Interviewer: The target is Cys-tRNA(Pro)/Cys-tRNA(Cys) deacylase YbaK, from Actinomycetes.

Target sequence: MYVDTDPRWADTAVFVEHYGRELLERSANCVVVAGRRGGETTLAACVVLSTARVDVNGVVRRQLGARKASFASMDTATGETGMEYGGITPLGLPADWPLLVDPAVVDLPYVLVGSGRRRGKLLVPGKAFAELPGAVVLKGLGVA

Starting minibinder: MEEKELLLESAKAQYEDAKEKGDKVAMKLIKKNYKKLKKSKKKKFLSKRQLDQFKKLKKKYGSFYVVFDYDNN

Here is the predicted structure of the unmutated complex.
């Protein structure tokens, strides 16, 4: 494997400071949401850039056909996914869950997401999120 | 094929794709992950559902890119 020894990266402190900011801008959060209608609850996941918020009671609520929508509790999110809190990720979610993905995530060449555990990350081509089971690319999902 | 070999193959493809795109940050992350993965004695890295989804995406797109667990001992 070729090793890139670009001189601009010789200073470790400069590298971490510079690319730490860039990594933030290509990081995405995966959050579990619950839509409620007529005593029924639908669980779903939303993937948005870490710099955005999920439009839960607008876009998500309408997409799920719910009267109300909210973020799932920590216990529900971890219990239903089998993942650790803070590590929830779109790869490996229950296949019958809606997976709502913001176009900004799909448009990035590489996206950093959780691993399913408290530690570790996955670096995933943005386009791959649209191919996961139950995926729907949904305009307006993530708001600044 | 063992999961580790699958992930190593994917990392190599990911590195070449990042290099073609000029994505220096991705190249560095992939290289660090490859070195850590190659030295690891672990047999399992992804959950069963994650591995199944990874294999499907790899089949369709030729590779699926993963940077895994550089902080997990």
């Amino acid at each position: 494997m070729y090793v890139d020894t670009d001189p601009r990266w010789a200073d470790t402190a400069v590298f971490v400071e510079h690319y730490g900011r860039e990594l933030l801008e290509r990081s995405a959060n995966c959050v579990v949401v619950a839509g409620r209608r007529g005593g029924e609850t639908t669980l779903a996941a939303c993937v948005v850039l870490s710099t955005a918020r999920v439009d839960v009671n607008g876009v998500v609520r309408r997409q799920l056909g719910a009267r109300k929508a909210s973020f799932a509790s920590m216990d529900t999110a971890t219990g239903e996914t089998g993942m650790e809190y803070g590590g929830i990720t779109p790869l490996g979610l229950p296949a019958d869950w809606p997976l709502l993905v913001d176009p900004a995530v799909v448009d990035l060449p590489y996206v950093l997401v959780g691993s399913g555990r408290r530690r570790g990350k996955l670096l995933v081509p943005g386009k791959a999120f649209a191919e996961l089971p139950g995926a729907v690319v949904l305009k307006g999902l993530g708001v600044a | 094929m063992e999961e580790k070999e699958l992930l190593l193959e994917s990392a190599k493809a990911q590195y070449e794709d990042a290099k073609e795109k000029g994505d220096k940050v991705a190249m560095k992350l992939i290289k660090k992950n490859y070195k850590k993965l190659k030295k690891s004695k672990k047999k399992k890295f992804l959950s069963k559902r994650q591995l199944d989804q990874f294999k499907k995406l790899k089949k369709k797109y030729g590779s699926f890119y993963v940077v895994f667990d550089y902080d997990n001992n």

Designer: Every structure and binding outcome here is a prediction from a modeled interface, not a measurement.

Interviewer: What happens with the binder substitutions Q14M, V25K, K36R and S63I?

Designer: Predicted binding improves, making this the working design. M14 trades a backbone hydrogen bond to target L123 for packing against L123 and P125. R36 reaches target H18 and Y19, I63 meets P125 and A128, and K25 keeps E22 but leaves L23. The added packing may help, but the pose also shifts, and no single substitution can take credit.

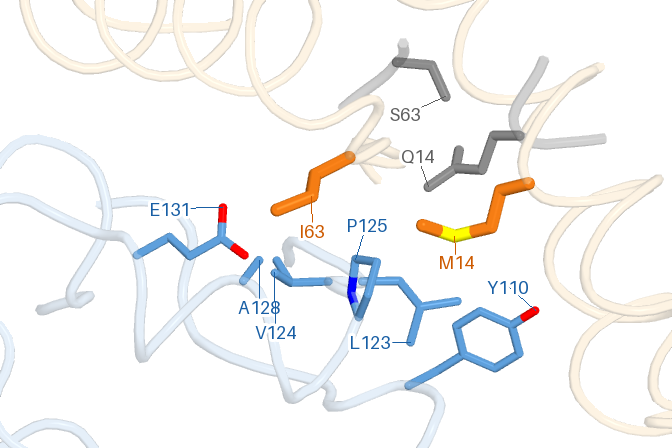
Q14M and S63I near target Y110, L123, P125 and A128, with old side chains gray, new ones orange and target residues blue. In every panel, a dashed line is a polar contact in that particular model; the text counts only contacts that most of the models share.

Interviewer: How do A18F and Y70E fare?

Designer: They rank worse. F18 still lies against target Y110 but loses its backbone hydrogen bond there. The binder's loop residue Y70 hydrogen-bonds to target D11 and G120 and nestles among V14, F15, H18 and Y19, whereas glutamate only grazes R119.

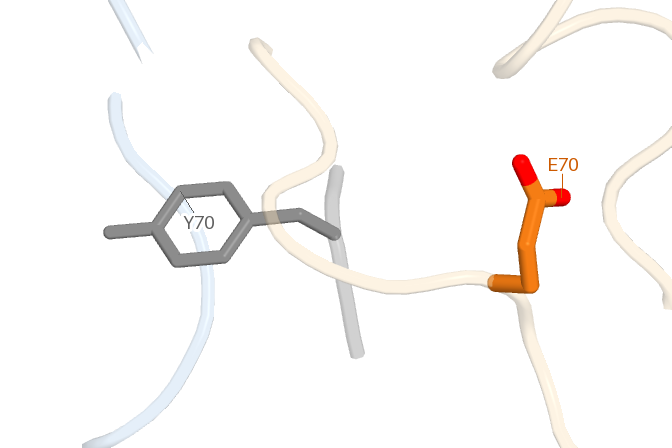
Y70E, with the old binder laid onto the new pose.

Interviewer: And M14V with R49H?

Designer: That is a predicted loss. The shorter V14 keeps target Y110 but misses L123 and P125. In the binder's third helix, H49 bonds to the target backbone at L93 instead of T81 and G92. Reduced reach at either position could be responsible.

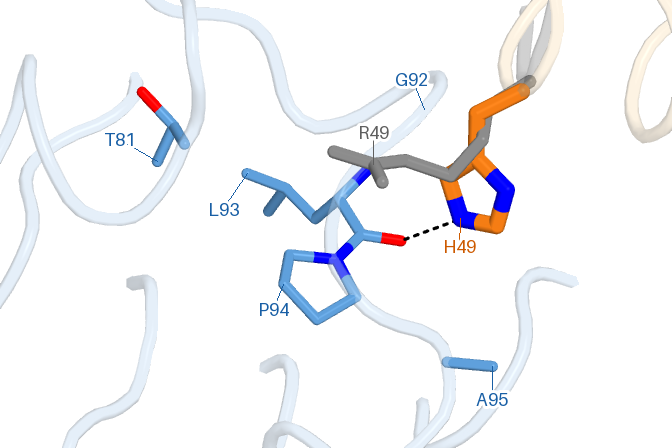
R49H beside target T81, G92, L93 and P94.

Interviewer: What about Q50E and Y70F?

Designer: Predicted binding is sharply reduced. E50 loses glutamine's hydrogen bonds to the target backbone at L91 and S115, perhaps because a carboxylate cannot donate them. F70, lacking the hydroxyl, loses the bonds to target D11 and G120 and retains only packing with Y19.

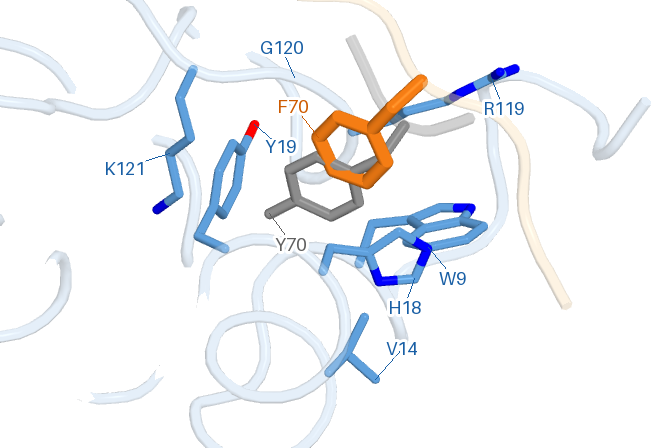
Y70F with target V14, H18, Y19 and G120.

Interviewer: What does N33Y do alone?

Designer: It is predicted to be deleterious. N33, in the binder's second helix, hydrogen-bonds to target Y19, while tyrosine finds no lasting contact. A small polar side chain seems to suit this spot.

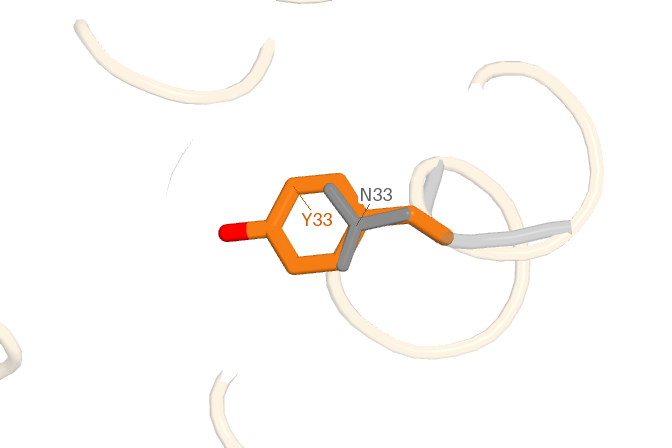
N33Y, with the earlier binder superimposed on the new pose.

Interviewer: Suppose R36K and I63S restore the starting residues there?

Designer: The candidate ranks worse. K36 only brushes target Y19, where arginine rests against H18 and Y19, and S63 gives up P125 and A128. So the binder's R36 and I63 help as a pair, though their shares are unresolved.

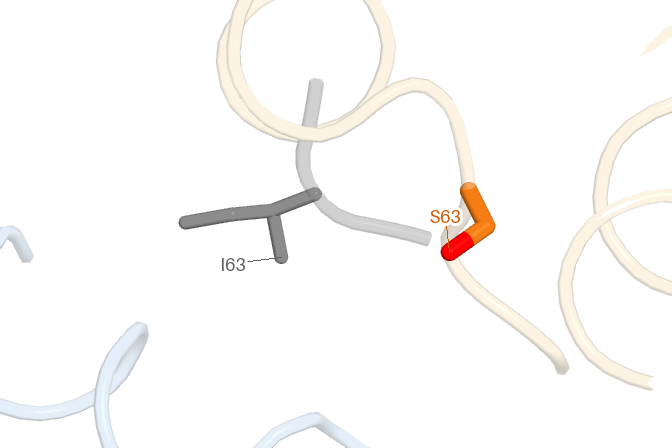
I63S, with the old binder overlaid on the new pose.

Interviewer: How about I30Y with R49F?

Designer: It brings a large predicted loss. Y30 preserves contact with target L123, but phenylalanine cannot replace arginine's hydrogen bonds to T81 and G92. The pose shifts too, and binder M14 and D17 lose contacts, so the damage may extend beyond the substituted sites.

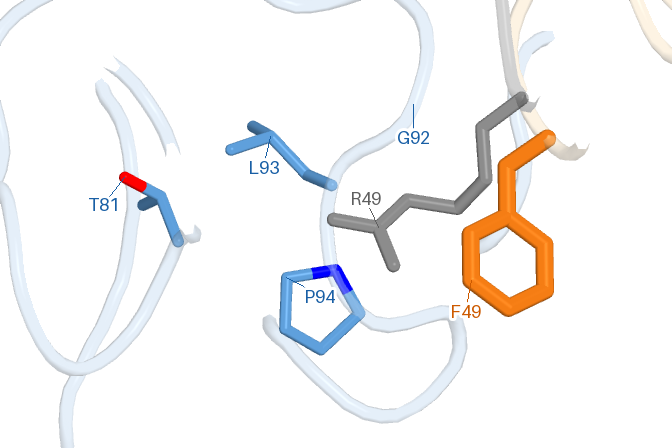
R49F near target T81, G92, L93 and P94.

Interviewer: And D17L with K25I?

Designer: Predicted binding is essentially unchanged, so the working design stays. L17 swaps a hydrogen bond to target Y110 for packing, and I25 touches target E22 as lysine does. Contacts gained and lost elsewhere may balance out.

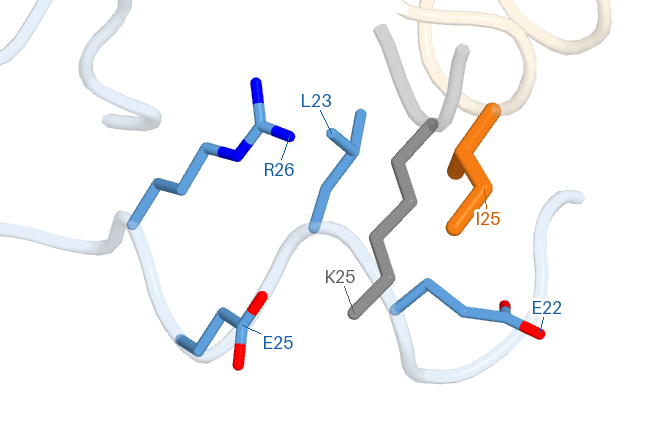
K25I beside target E22, L23 and R26.

Interviewer: What comes of D69E?

Designer: It is predicted to be neutral and is not kept. Either acid in this binder loop forms a salt bridge with target R117. Neighboring Y70 loses some packing, without an evident cost.

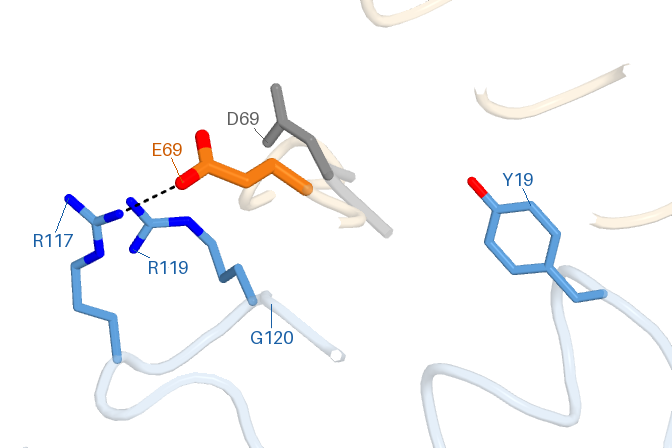
D69E with target Y19, R117 and R119.

Interviewer: How does Q53W compare?

Designer: It ranks worse. In the third helix, tryptophan contacts target L132 and P133 but gives up L91 and glutamine's hydrogen bond to the G92 backbone. Extra bulk apparently does not compensate for that polar fit.

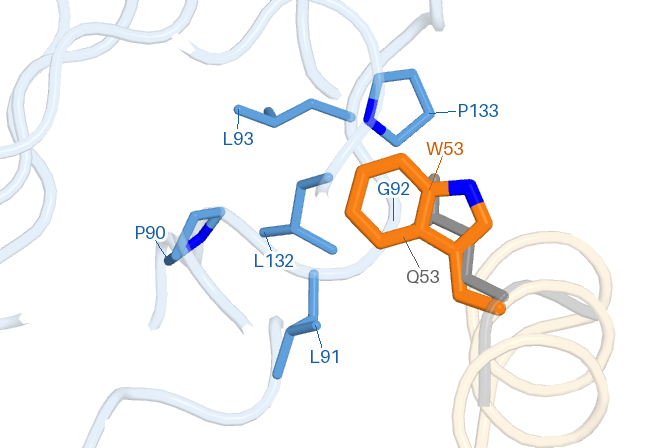
Q53W among target L91, G92, L132 and P133.

Interviewer: Take D17W, A18V, N33V and K42E together.

Designer: Predicted binding falls. W17 lies against target P109 and Y110, and K42E removes a positive charge near target R117. However, V18 loses its hold on Y110, and V33 cannot make asparagine's bond to target Y19. Those losses may outweigh any benefit.

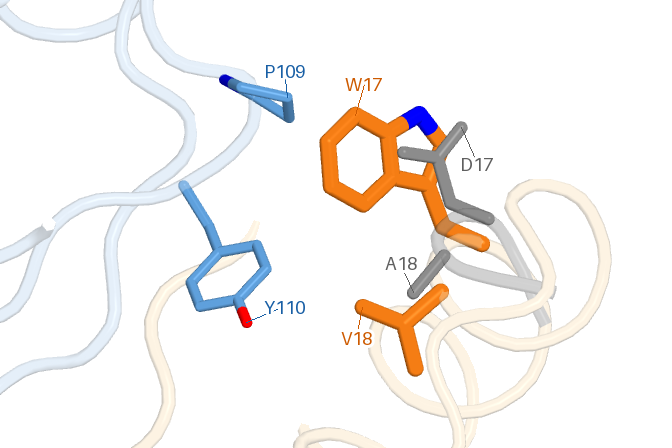
D17W and A18V beside target P109 and Y110.

Interviewer: What about D23A, I63V, F64I and D71I?

Designer: This candidate ranks far worse. A23 loses the salt bridge to target R26 and contact with Y110, V63 withdraws from P125 and A128, and I71 leaves R119. Binder position 64 makes little contact either way, so the other changes are likelier causes.

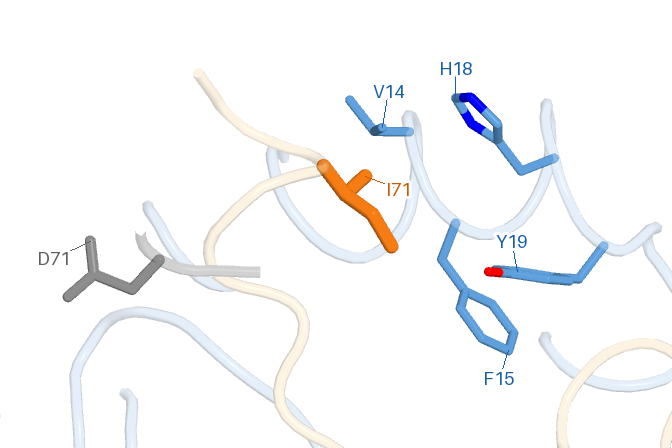
D71I near target V14, F15, H18 and Y19, with the old binder laid onto the new pose.

Interviewer: And Y65I with F68Y?

Designer: They give a predicted gain, and both enter the working design. I65 keeps target V124, with less contact at L91. On the binder's strand, Y68 retains packing with target F15, Y19, K121 and L123, plus the backbone pairing with K121. Binder Q53 adds packing against G92, but the contacts do not clearly explain the gain.

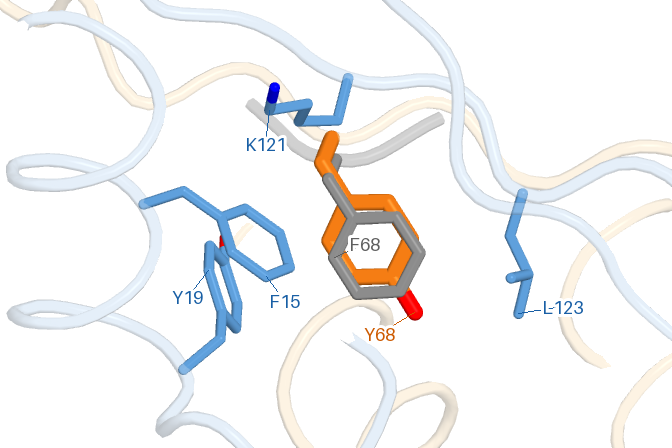
F68Y among target F15, Y19, K121 and L123.

Interviewer: What does Y68I do?

Designer: It is predicted to be beneficial and is carried forward. Isoleucine keeps target F15, Y19 and the K121 backbone pairing while losing L123. No new contact accounts for this; possibly its beta-branched side chain favors the strand conformation.

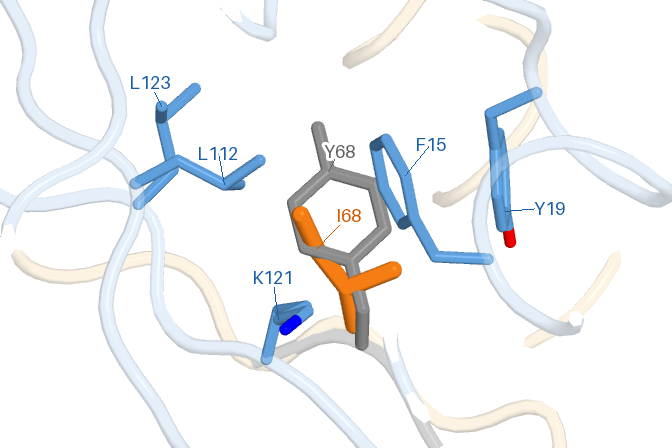
Y68I with target F15, Y19, K121 and L123.

Interviewer: How about K44D?

Designer: It ranks about the same, and K44 stays. Neither side chain at this binder loop position consistently engages the target, which may explain why reversing the charge matters little.

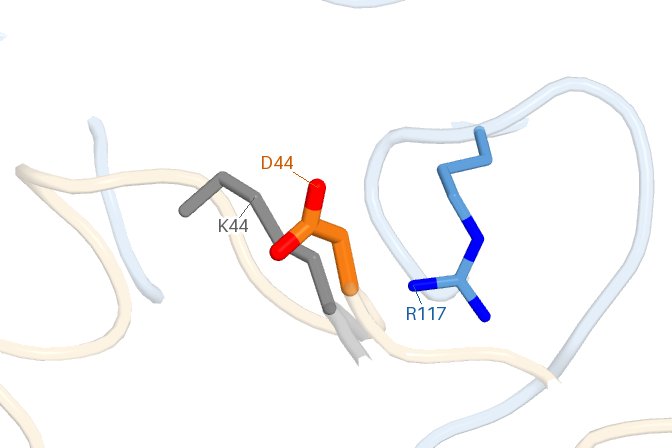
K44D with target R117.

Interviewer: What follows from I30F, N33F, F64Y and V67Q?

Designer: Predicted binding is reduced. F30 adds target Y110, and F33 adds target L23 but loses the Y19 hydrogen bond. Y64 remains marginal, and Q67 still meets target L122. Binder A18 detaches from Y110 and M14 from L123, suggesting that the new rings disturb the surrounding fit.

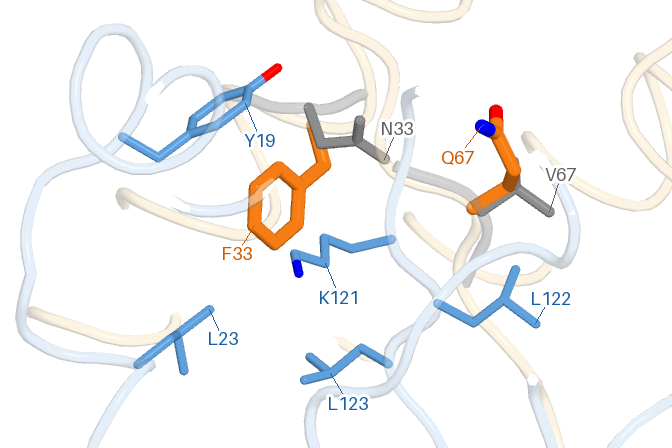
N33F and V67Q near target Y19, L23 and L122.

Interviewer: And K28R, R36K, F64K and I65F?

Designer: Together they are predicted to be deleterious. R28 preserves the salt bridge to target E22, K64 stays peripheral, and F65 extends its packing to P125 and A128. K36 loses arginine's hydrogen bond to target Y19 and close contact with H18. That fits the earlier loss involving R36K, though neither candidate isolates it.

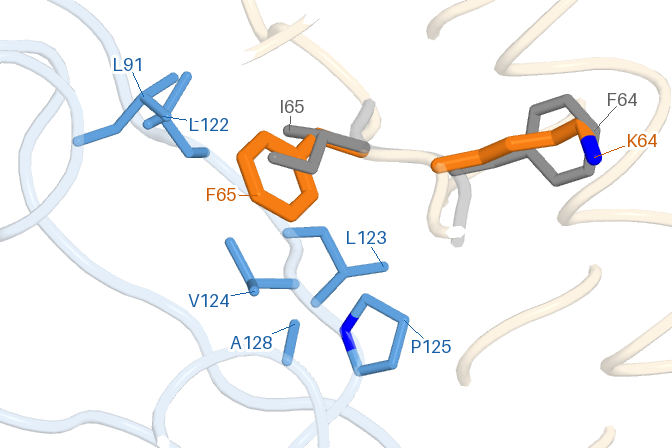
I65F and F64K beside target L91, V124, P125 and A128.

Interviewer: How do Q53Y and L57H fare?

Designer: They rank far worse. Y53 contacts target L91, L132 and P133 but forfeits the backbone hydrogen bonds to G92 and L93. H57 loses leucine's contacts with target E131 and L132. The binder's second helix also loses contact with target E22, so the disruption appears to spread.

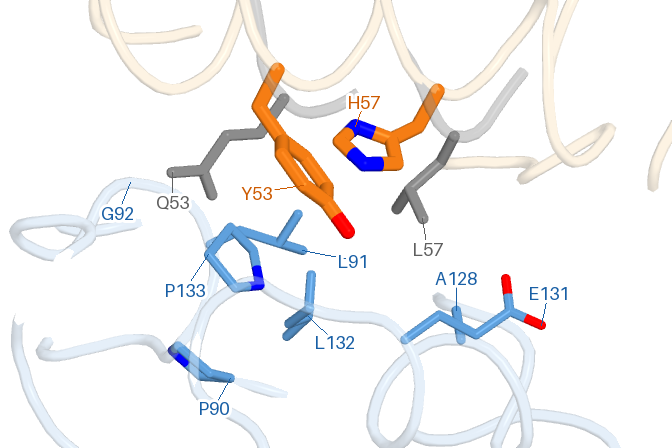
Q53Y and L57H near target G92, E131, L132 and P133.

Interviewer: Which design ranks best overall?

Designer: The one carrying Q14M, V25K, K36R, S63I, Y65I and F68I, the last reached through tyrosine. Its predicted binding is far better than the starting design's, and its interface is modeled with confidence.

Final sequence: MEEKELLLESAKAMYEDAKEKGDKKAMKLIKKNYKRLKKSKKKKFLSKRQLDQFKKLKKKYGIFIVVIDYDNN

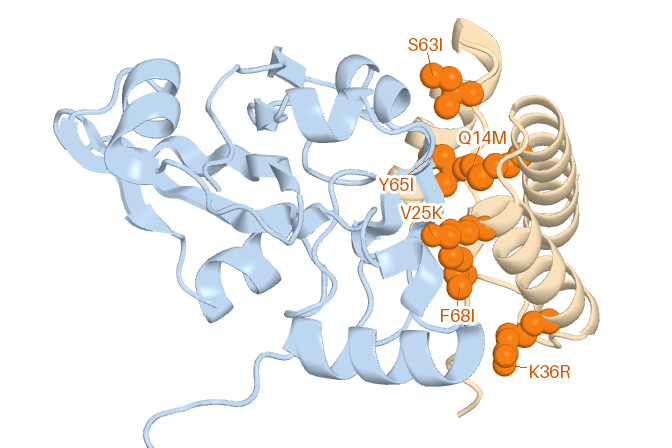
The final complex, with the target pale blue, the binder pale orange and side chains that differ from the start as orange spheres.

Interviewer: What does this target want from a binder?

Designer: The predictions favor hydrogen-bond donors at binder R49, Q50 and Q53, facing the target backbone around L91 to L93. They also favor binder N33 and R36 bonding to target Y19, and Y70 offering both a ring and a hydroxyl near target D11 and G120. Single substitutions support N33 and Q53; the evidence for the others comes from combined changes.

Hydrophobic side chains appear to suit binder M14, L57, I63 and I65, which cover the target from L123 to L132. On the strand that pairs with target K121 and L123, isoleucine at 68 ranks above tyrosine. The best design also keeps salt bridges from binder D23 and K28 to target R26 and E22, while position 44 tolerates a charge reversal and 69 accepts either acid.

Above all, the predictions argue against trading hydrogen bonds for aromatic bulk at binder positions 33, 49 and 53, and against shortening the side chains at 14, 36 and 63.